The target is a VCBS repeat-containing protein from Bradyrhizobium.

Target sequence: MRLRTFARNTVRKIDLTGDGREDYIVDFQDTKCGDRQPTFCGTGGCVMKILVMLPDGSVREVFDGYVRGYKIMVPPVKRGAARTVRFDLHGSFCGGFGPQACWKTKAITATSFAFEQP

Starting binder sequence: NYDIKTLIILILVLTEILRKAIIKIKEEIKKGKRHSKRGKKLIQYAKDNIELLYEFITELIKKLKQ

Modelled complex:
Amino acid sequence: MRLRTFARNTVRKIDLTGDGREDYIVDFQDTKCGDRQPTFCGTGGCVMKILVMLPDGSVREVFDGYVRGYKIMVPPVKRGAARTVRFDLHGSFCGGFGPQACWKTKAITATSFAFEQP
Amino acid sequence: NYDIKTLIILILVLTEILRKAIIKIKEEIKKGKRHSKRGKKLIQYAKDNIELLYEFITELIKKLKQ
Repeated sequence: MRLRTFARNTVRKIDLTGDGREDYIVDFQDTKCGDRQPTFCGTGGCVMKILVMLPDGSVREVFDGYVRGYKIMVPPVKRGAARTVRFDLHGSFCGGFGPQACWKTKAITATSFAFEQP
Repeated sequence: NYDIKTLIILILVLTEILRKAIIKIKEEIKKGKRHSKRGKKLIQYAKDNIELLYEFITELIKKLKQ
């Protein structure tokens, strides 16, 4: 019977767009069902979603994909500027094989985006 | 330890993931491939999703009773 521990880091709340509203990063990298790793992960990493808070209080999914990791880049010195996120991706997103190092960056706005494989 | 708003967001996210997984499982059944490696992985993926949904819904109900 699974009851207790699932990853405490599944959701991170942070203002990504710079509008003063908290946005959400959902990342299943450390999510567990009891002692077991769930199957949200594959060769391209684990499921990640980015949800931005809109002025009306609703949330919009602006990113959905498999990532091998992410990093929120150093914050801009100017208040109100969007944060840039680095996404570590399957090598095919850079035109290579899976093990090839591949990263892409994106400034996070309320506009949805996806990375395309060449 | 998530607050109520965050739990609702997580439940909605997991529900959409489950919906998409069920569509893919239906496709594998239609092809006669539910017992294939891909079919079995998709079914386990849906089971894991349901377990996480159960945990988050249980936590939400607990917080709503407070």

All structures and binding effects described here are computed predictions, not measurements.

## Mutant 1: I17M

How does the binder's I17M mutant compare with the starting sequence in predicted affinity?

Result: It far outperforms it and becomes the parent sequence. In helix 1, isoleucine rests against target F28 and K49. Methionine keeps both and also reaches target F40, suggesting that a longer, flexible hydrophobic chain fits this aromatic patch better.

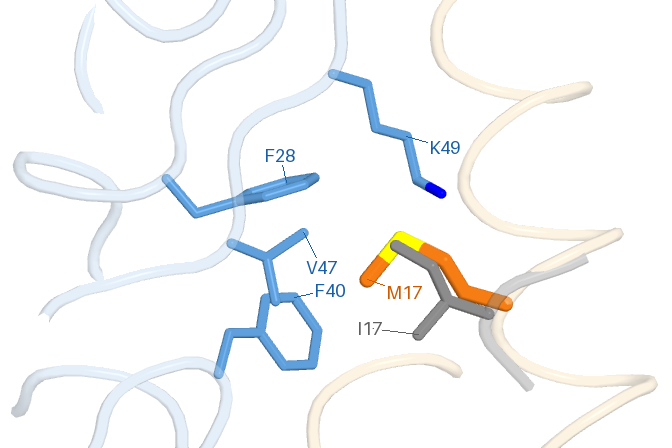
I17M beside target F28, F40, V47 and K49, with the old side chain gray, the new one orange and target residues blue. These views use one predicted model apiece and draw its polar contacts as dashes; only those that persist from model to model count as bonds in the text.

## Mutant 2: V13K

Is V13K predicted to bind more tightly than the parent sequence?

Result: No, predicted binding is far weaker, and valine stays. This helix 1 valine nestles against target V26, K49 and L51, whereas the mutant cannot be placed reliably. Lysine probably brings a charge into a largely hydrophobic site, next to another positive side chain.

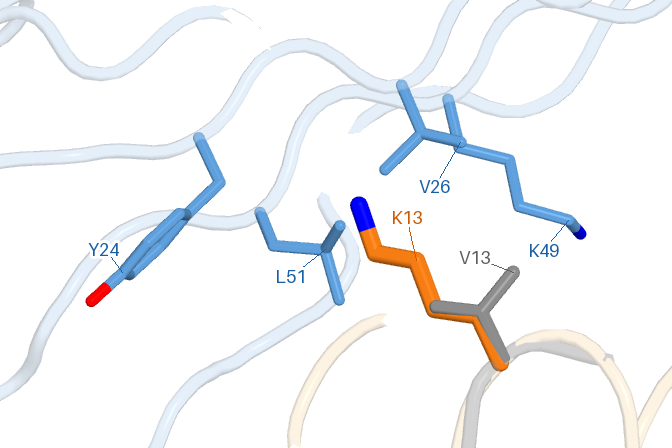
V13K laid onto the parent's pose, with target Y24, V26, K49 and L51.

## Mutant 3: Y54D+E55F

Is Y54D+E55F a predicted upgrade?

Result: No, more of a sidegrade, and neither mutation is kept. In helix 2, position 54 has no lasting target contact before or after. Position 55 trades target R4 for T5 and A7, with no apparent net benefit for the pair.

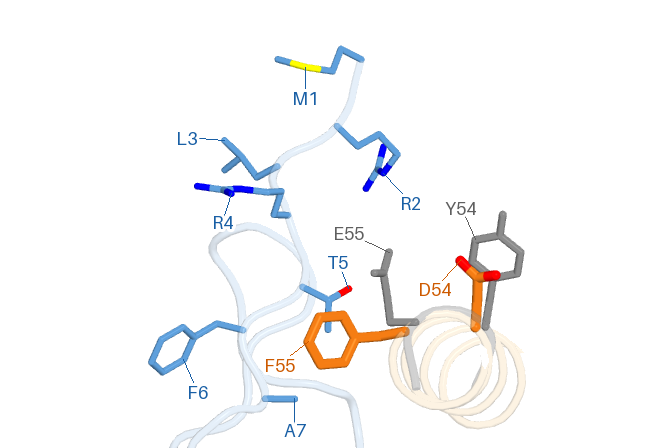
Y54D+E55F with the target stretch from M1 to A7.

## Mutant 4: Q44W

Is Q44W expected to help binding, hinder it, or neither?

Result: Neither, really, so glutamine stays. Q44 in helix 2 touches target T39. Tryptophan leans on target R36 and makes a backbone hydrogen bond to T39, but binder K47 now lies near R36, and repulsion between them may offset any gain.

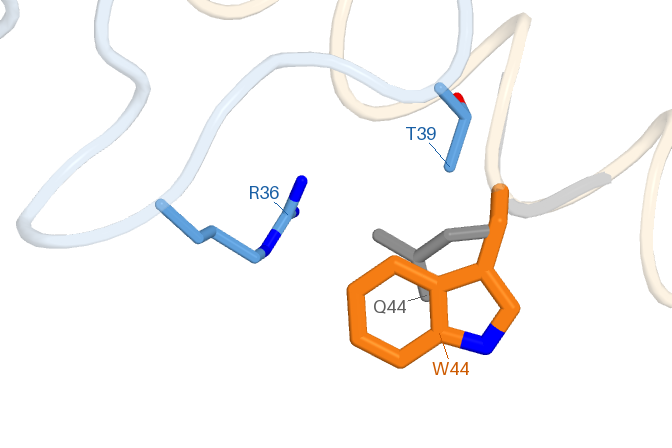
Q44W beside target R36 and T39.

## Mutant 5: K65N

Imagine a binder differing from the parent sequence only by K65N. How would its affinity compare?

Result: Predicted affinity is roughly unchanged, and the mutation is dropped. Neither residue engages the target steadily from this end of helix 2, which probably explains the indifference.

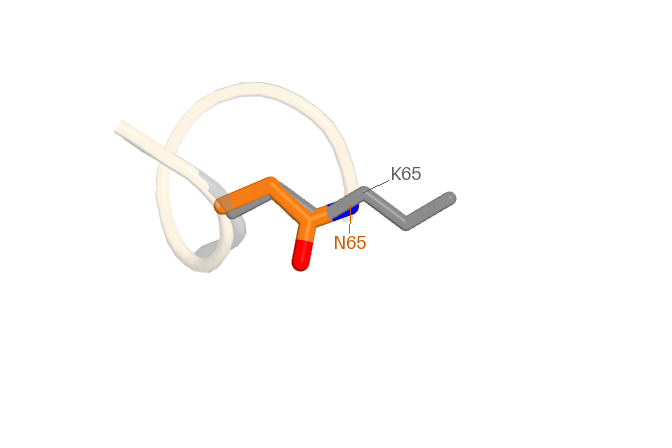
K65N, with no target residue near enough to draw.

## Mutant 6: M17S+E51D

How does M17S+E51D measure up to the parent sequence in modelled affinity?

Result: It falls short and is set aside. Serine hydrogen-bonds to target K49 but gives up methionine's packing against F28 and F40. In helix 2, position 51 switches its salt bridge from target R4 to R36. Lost hydrophobic contact is a plausible cause, though this pair alone cannot establish that.

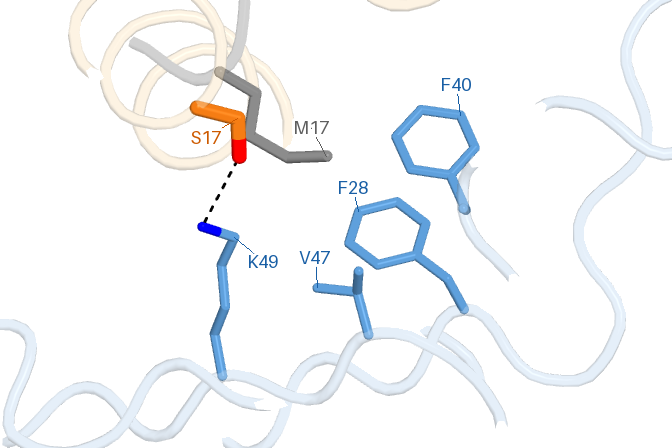
M17S with target F28, F40, V47 and K49.

## Mutant 7: D48W

Does D48W tighten predicted binding?

Result: No, computed binding is much weaker, so aspartate remains. From helix 2, D48 forms a salt bridge with target R36, hydrogen-bonds to the backbone and side chain of T39, and touches C33 and P38. Tryptophan retains only P38, and binder Q44 and Y45 also lose interactions with T39. A bulky ring apparently cannot replace the carboxylate in this polar network.

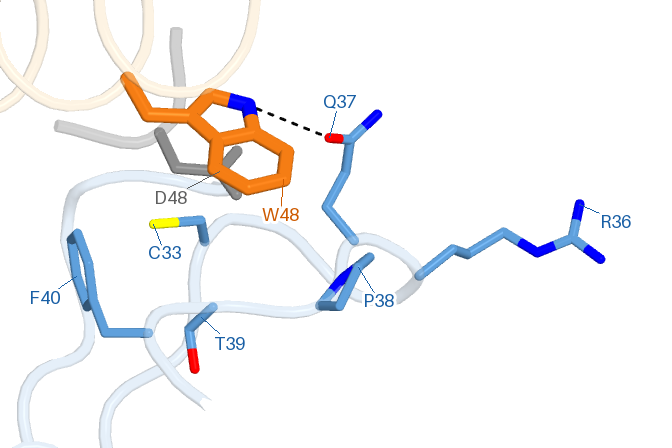
D48W with target C33 and R36 through F40.

## Mutant 8: E51D

Is E51D alone an upgrade?

Result: No, it is predicted to be a sidegrade and is not kept. The shorter aspartate loses the salt bridge to target R4 and touches M1 instead, so that bridge seems dispensable. This also points to M17S as the damaging mutation in mutant 6.

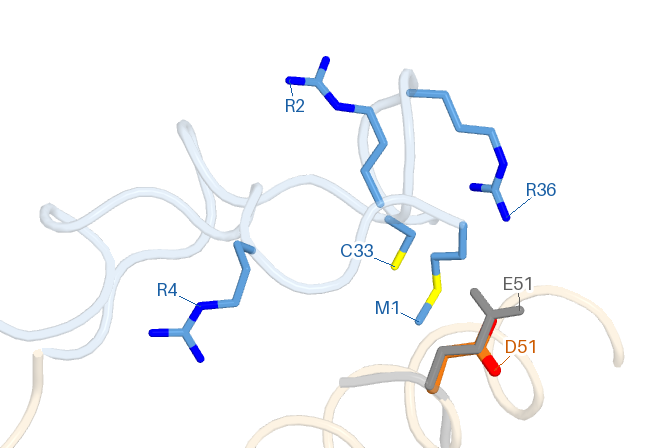
E51D with target M1, R2, R4, C33 and R36.

## Mutant 9: I9F

What is the verdict on I9F: a help, a hindrance, or neither?

Result: A major hindrance to predicted binding, and the parent sequence stands. I9 in helix 1 lies against target Y24, but the mutant has no dependable pose. Phenylalanine is also hydrophobic, so its size or shape may be the problem.

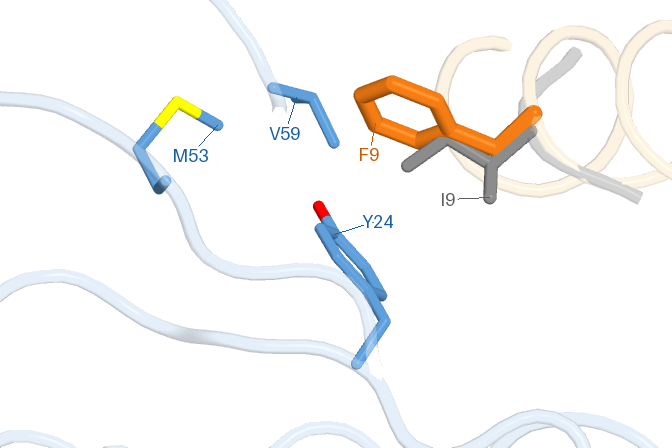
I9F near target Y24, M53 and V59.

## Mutant 10: K5I+E55Y

Suppose the parent sequence acquires K5I+E55Y. What happens to its affinity?

Result: Predicted affinity rises, and both mutations join M17 in the parent sequence. Position 5 in helix 1 only grazes the target either way. Y55 exchanges target R4 for T5 and A7, while binder E51 gains a hydrogen bond to T5. Binder T6 and L10 also pick up target Y24 and V26, respectively. The ring may sit well along the target loop, but F55 reaches the same residues in mutant 3 without a net gain, and neither mutation can be credited alone.

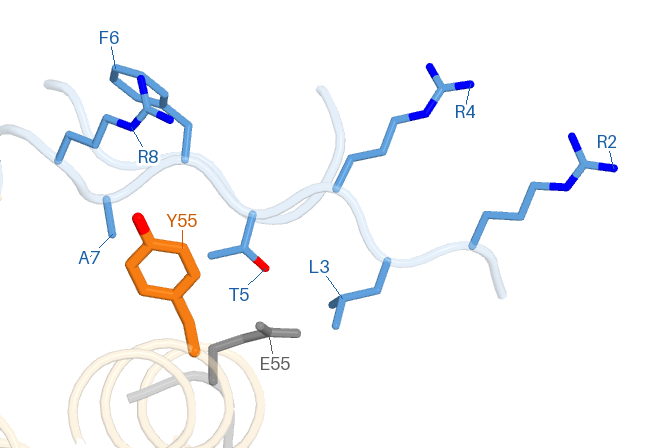
E55Y along target residues R2 through R8.

## Mutant 11: I9H

Where does I9H stand against the parent sequence in predicted affinity?

Result: Far below it, so isoleucine is retained. Isoleucine's packing against target Y24 gives way to a complex that cannot be modelled with confidence. Since both histidine and phenylalanine fare badly, a poorly fitting ring is a likelier explanation than polarity alone.

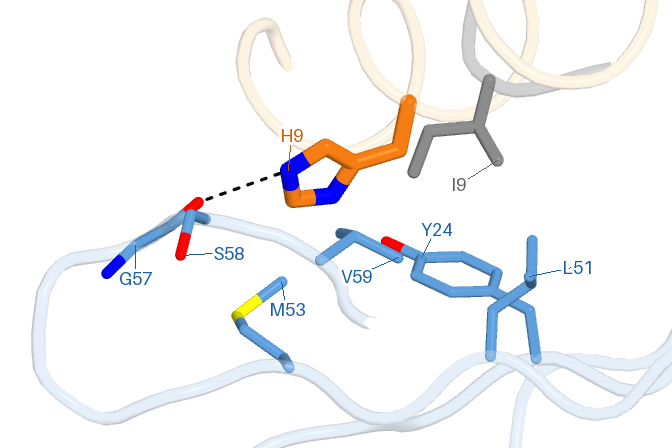
I9H with target Y24, L51, M53, G57, S58 and V59.

## Mutant 12: E51G+L52Y

Is E51G+L52Y expected to bind more tightly than the parent sequence?

Result: No, predicted binding weakens, and the pair is dropped. L52 in helix 2 sits among target F28, T31, C33 and F40. Tyrosine instead meets R36 and T39, hydrogen-bonding to R36, while glycine loses E51's contacts with target T5 and C33. The binder shifts, and its Y2 loses hydrogen bonds to the target backbone at A7 and R8. Tyrosine may be too large, or glycine may loosen the helix.

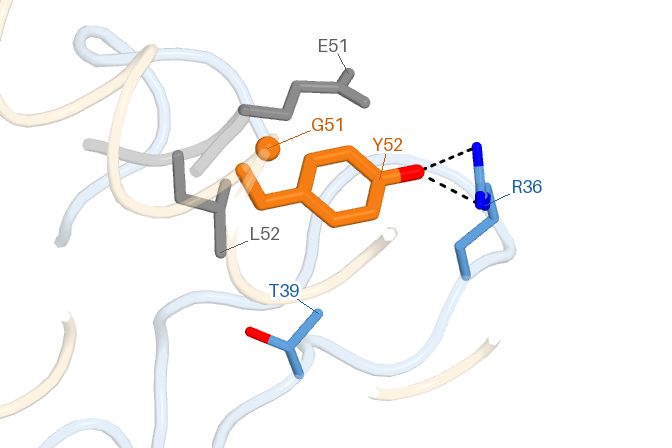
E51G+L52Y near target R36 and T39, with the old binder laid onto the new pose.

## Mutant 13: Y45F

Does Y45F count as an upgrade?

Result: No, the prediction is about level, and tyrosine stays. Either ring at this helix 2 position lies against target T39 and F40, suggesting that the hydroxyl adds little.

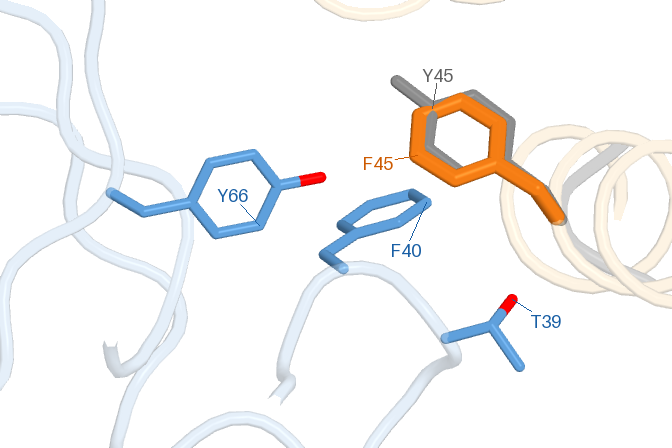
Y45F beside target T39, F40 and Y66.

## Mutant 14: I9F+M17F

Would I9F+M17F help binding, hinder it, or do neither?

Result: It greatly hinders predicted binding and is not carried forward. In a shifted pose, F9 touches target Y24, M53 and V59, while position 17 leaves target F28, F40 and K49 for L51, V59 and E61. New contacts evidently need not mean a better fit. I9F is harmful alone in mutant 9, so the effect of M17F remains uncertain.

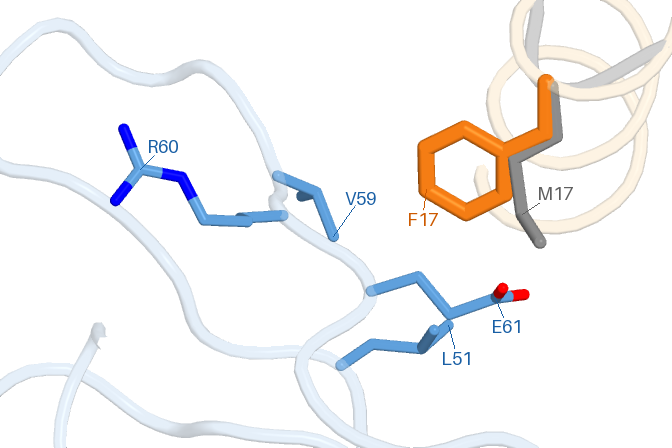
M17F near target L51, V59, R60 and E61, with the old binder laid onto the new pose.

## Mutant 15: L14M+E51W

Picture the parent sequence with L14M+E51W. How would its affinity compare?

Result: Computed affinity is comparable, and neither mutation is kept. In helix 1, methionine preserves leucine's contacts with target F28 and F40. W51 still touches target C33 and hydrogen-bonds to T5, while adding L3. Keeping the existing partners may explain why so little changes.

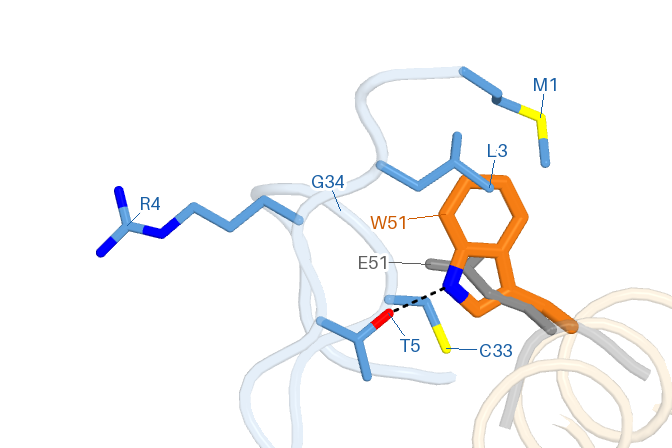
E51W with target M1, L3, R4, T5, C33 and G34.

## Mutant 16: E51W+L52W

How does E51W+L52W compare with the parent sequence in expected affinity?

Result: It falls far short and is discarded. The binder shifts, leaving W51 without a steady partner. W52 keeps target T31 and F40 and adds P38, but loses F28 and C33, while binder L14 loses F40. Because W51 is tolerated in mutant 15, excess bulk at position 52 is the likelier cause, consistent with mutant 12.

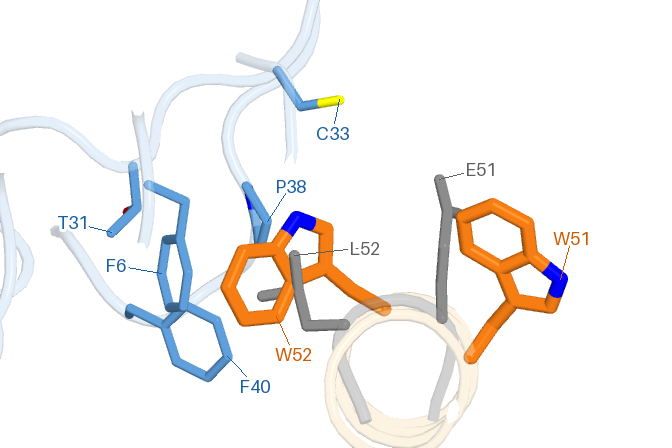
E51W+L52W with target F6, T31, C33, P38 and F40, the old binder laid onto the new pose.

## Mutant 17: F56I

Is F56I predicted to bind more tightly than the parent sequence?

Result: Yes, modelled binding is tighter, and the mutation is kept. F56 in helix 2 rests on target A7 and T10, whereas isoleucine merely brushes A7. Binder Y2, L10 and V13 gain contacts with target A7, T10 and L51, respectively, although other contacts disappear. The smaller residue may let its neighbours settle, but the contacts do not clearly explain the gain.

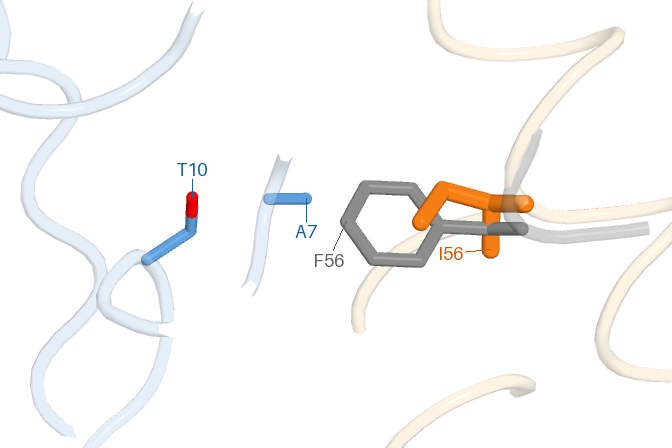
F56I beside target A7 and T10.

## What this target wants

The best design overall carries K5I+M17 in helix 1, the latter from I17M, and E55Y+F56I in helix 2. It is predicted to bind far better than the starting sequence.

Final sequence: NYDIITLIILILVLTEMLRKAIIKIKEEIKKGKRHSKRGKKLIQYAKDNIELLYYIITELIKKLKQ

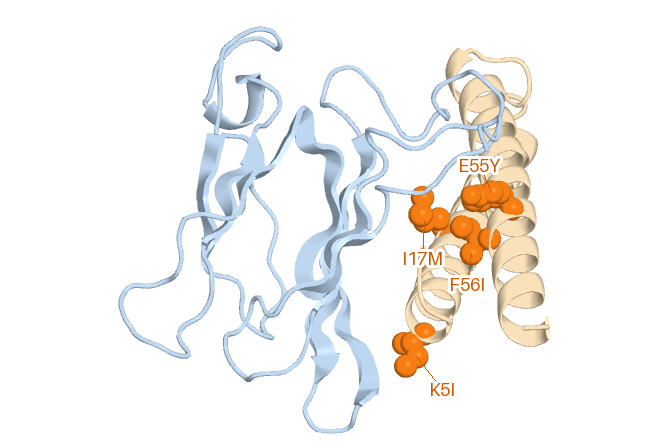
The whole final complex, with the target pale blue, the binder pale orange and side chains that differ from the start as orange spheres.

The predictions favor an aliphatic face on helix 1: isoleucine at 9 against target Y24, compact valine at 13 beside target K49 and L51, and methionine at 17 reaching target F28 and F40. Leucine or methionine appears to serve at 14. On helix 2, they favor aspartate at 48 for target R36 and T39, leucine at 52 against target T31, C33 and F40, and isoleucine over phenylalanine at 56. Binder I5 and Y55 are supported only as a pair.

In the binder's opening loop, Y2 hydrogen-bonds to the target backbone and D3 pairs with target K13, though neither is tested by mutation. Binder positions 44, 45, 51, 54 and 65 appear more tolerant of change.

The predictions argue against rings at binder positions 9, 48 and probably 52, lysine at 13, and a small polar residue at 17.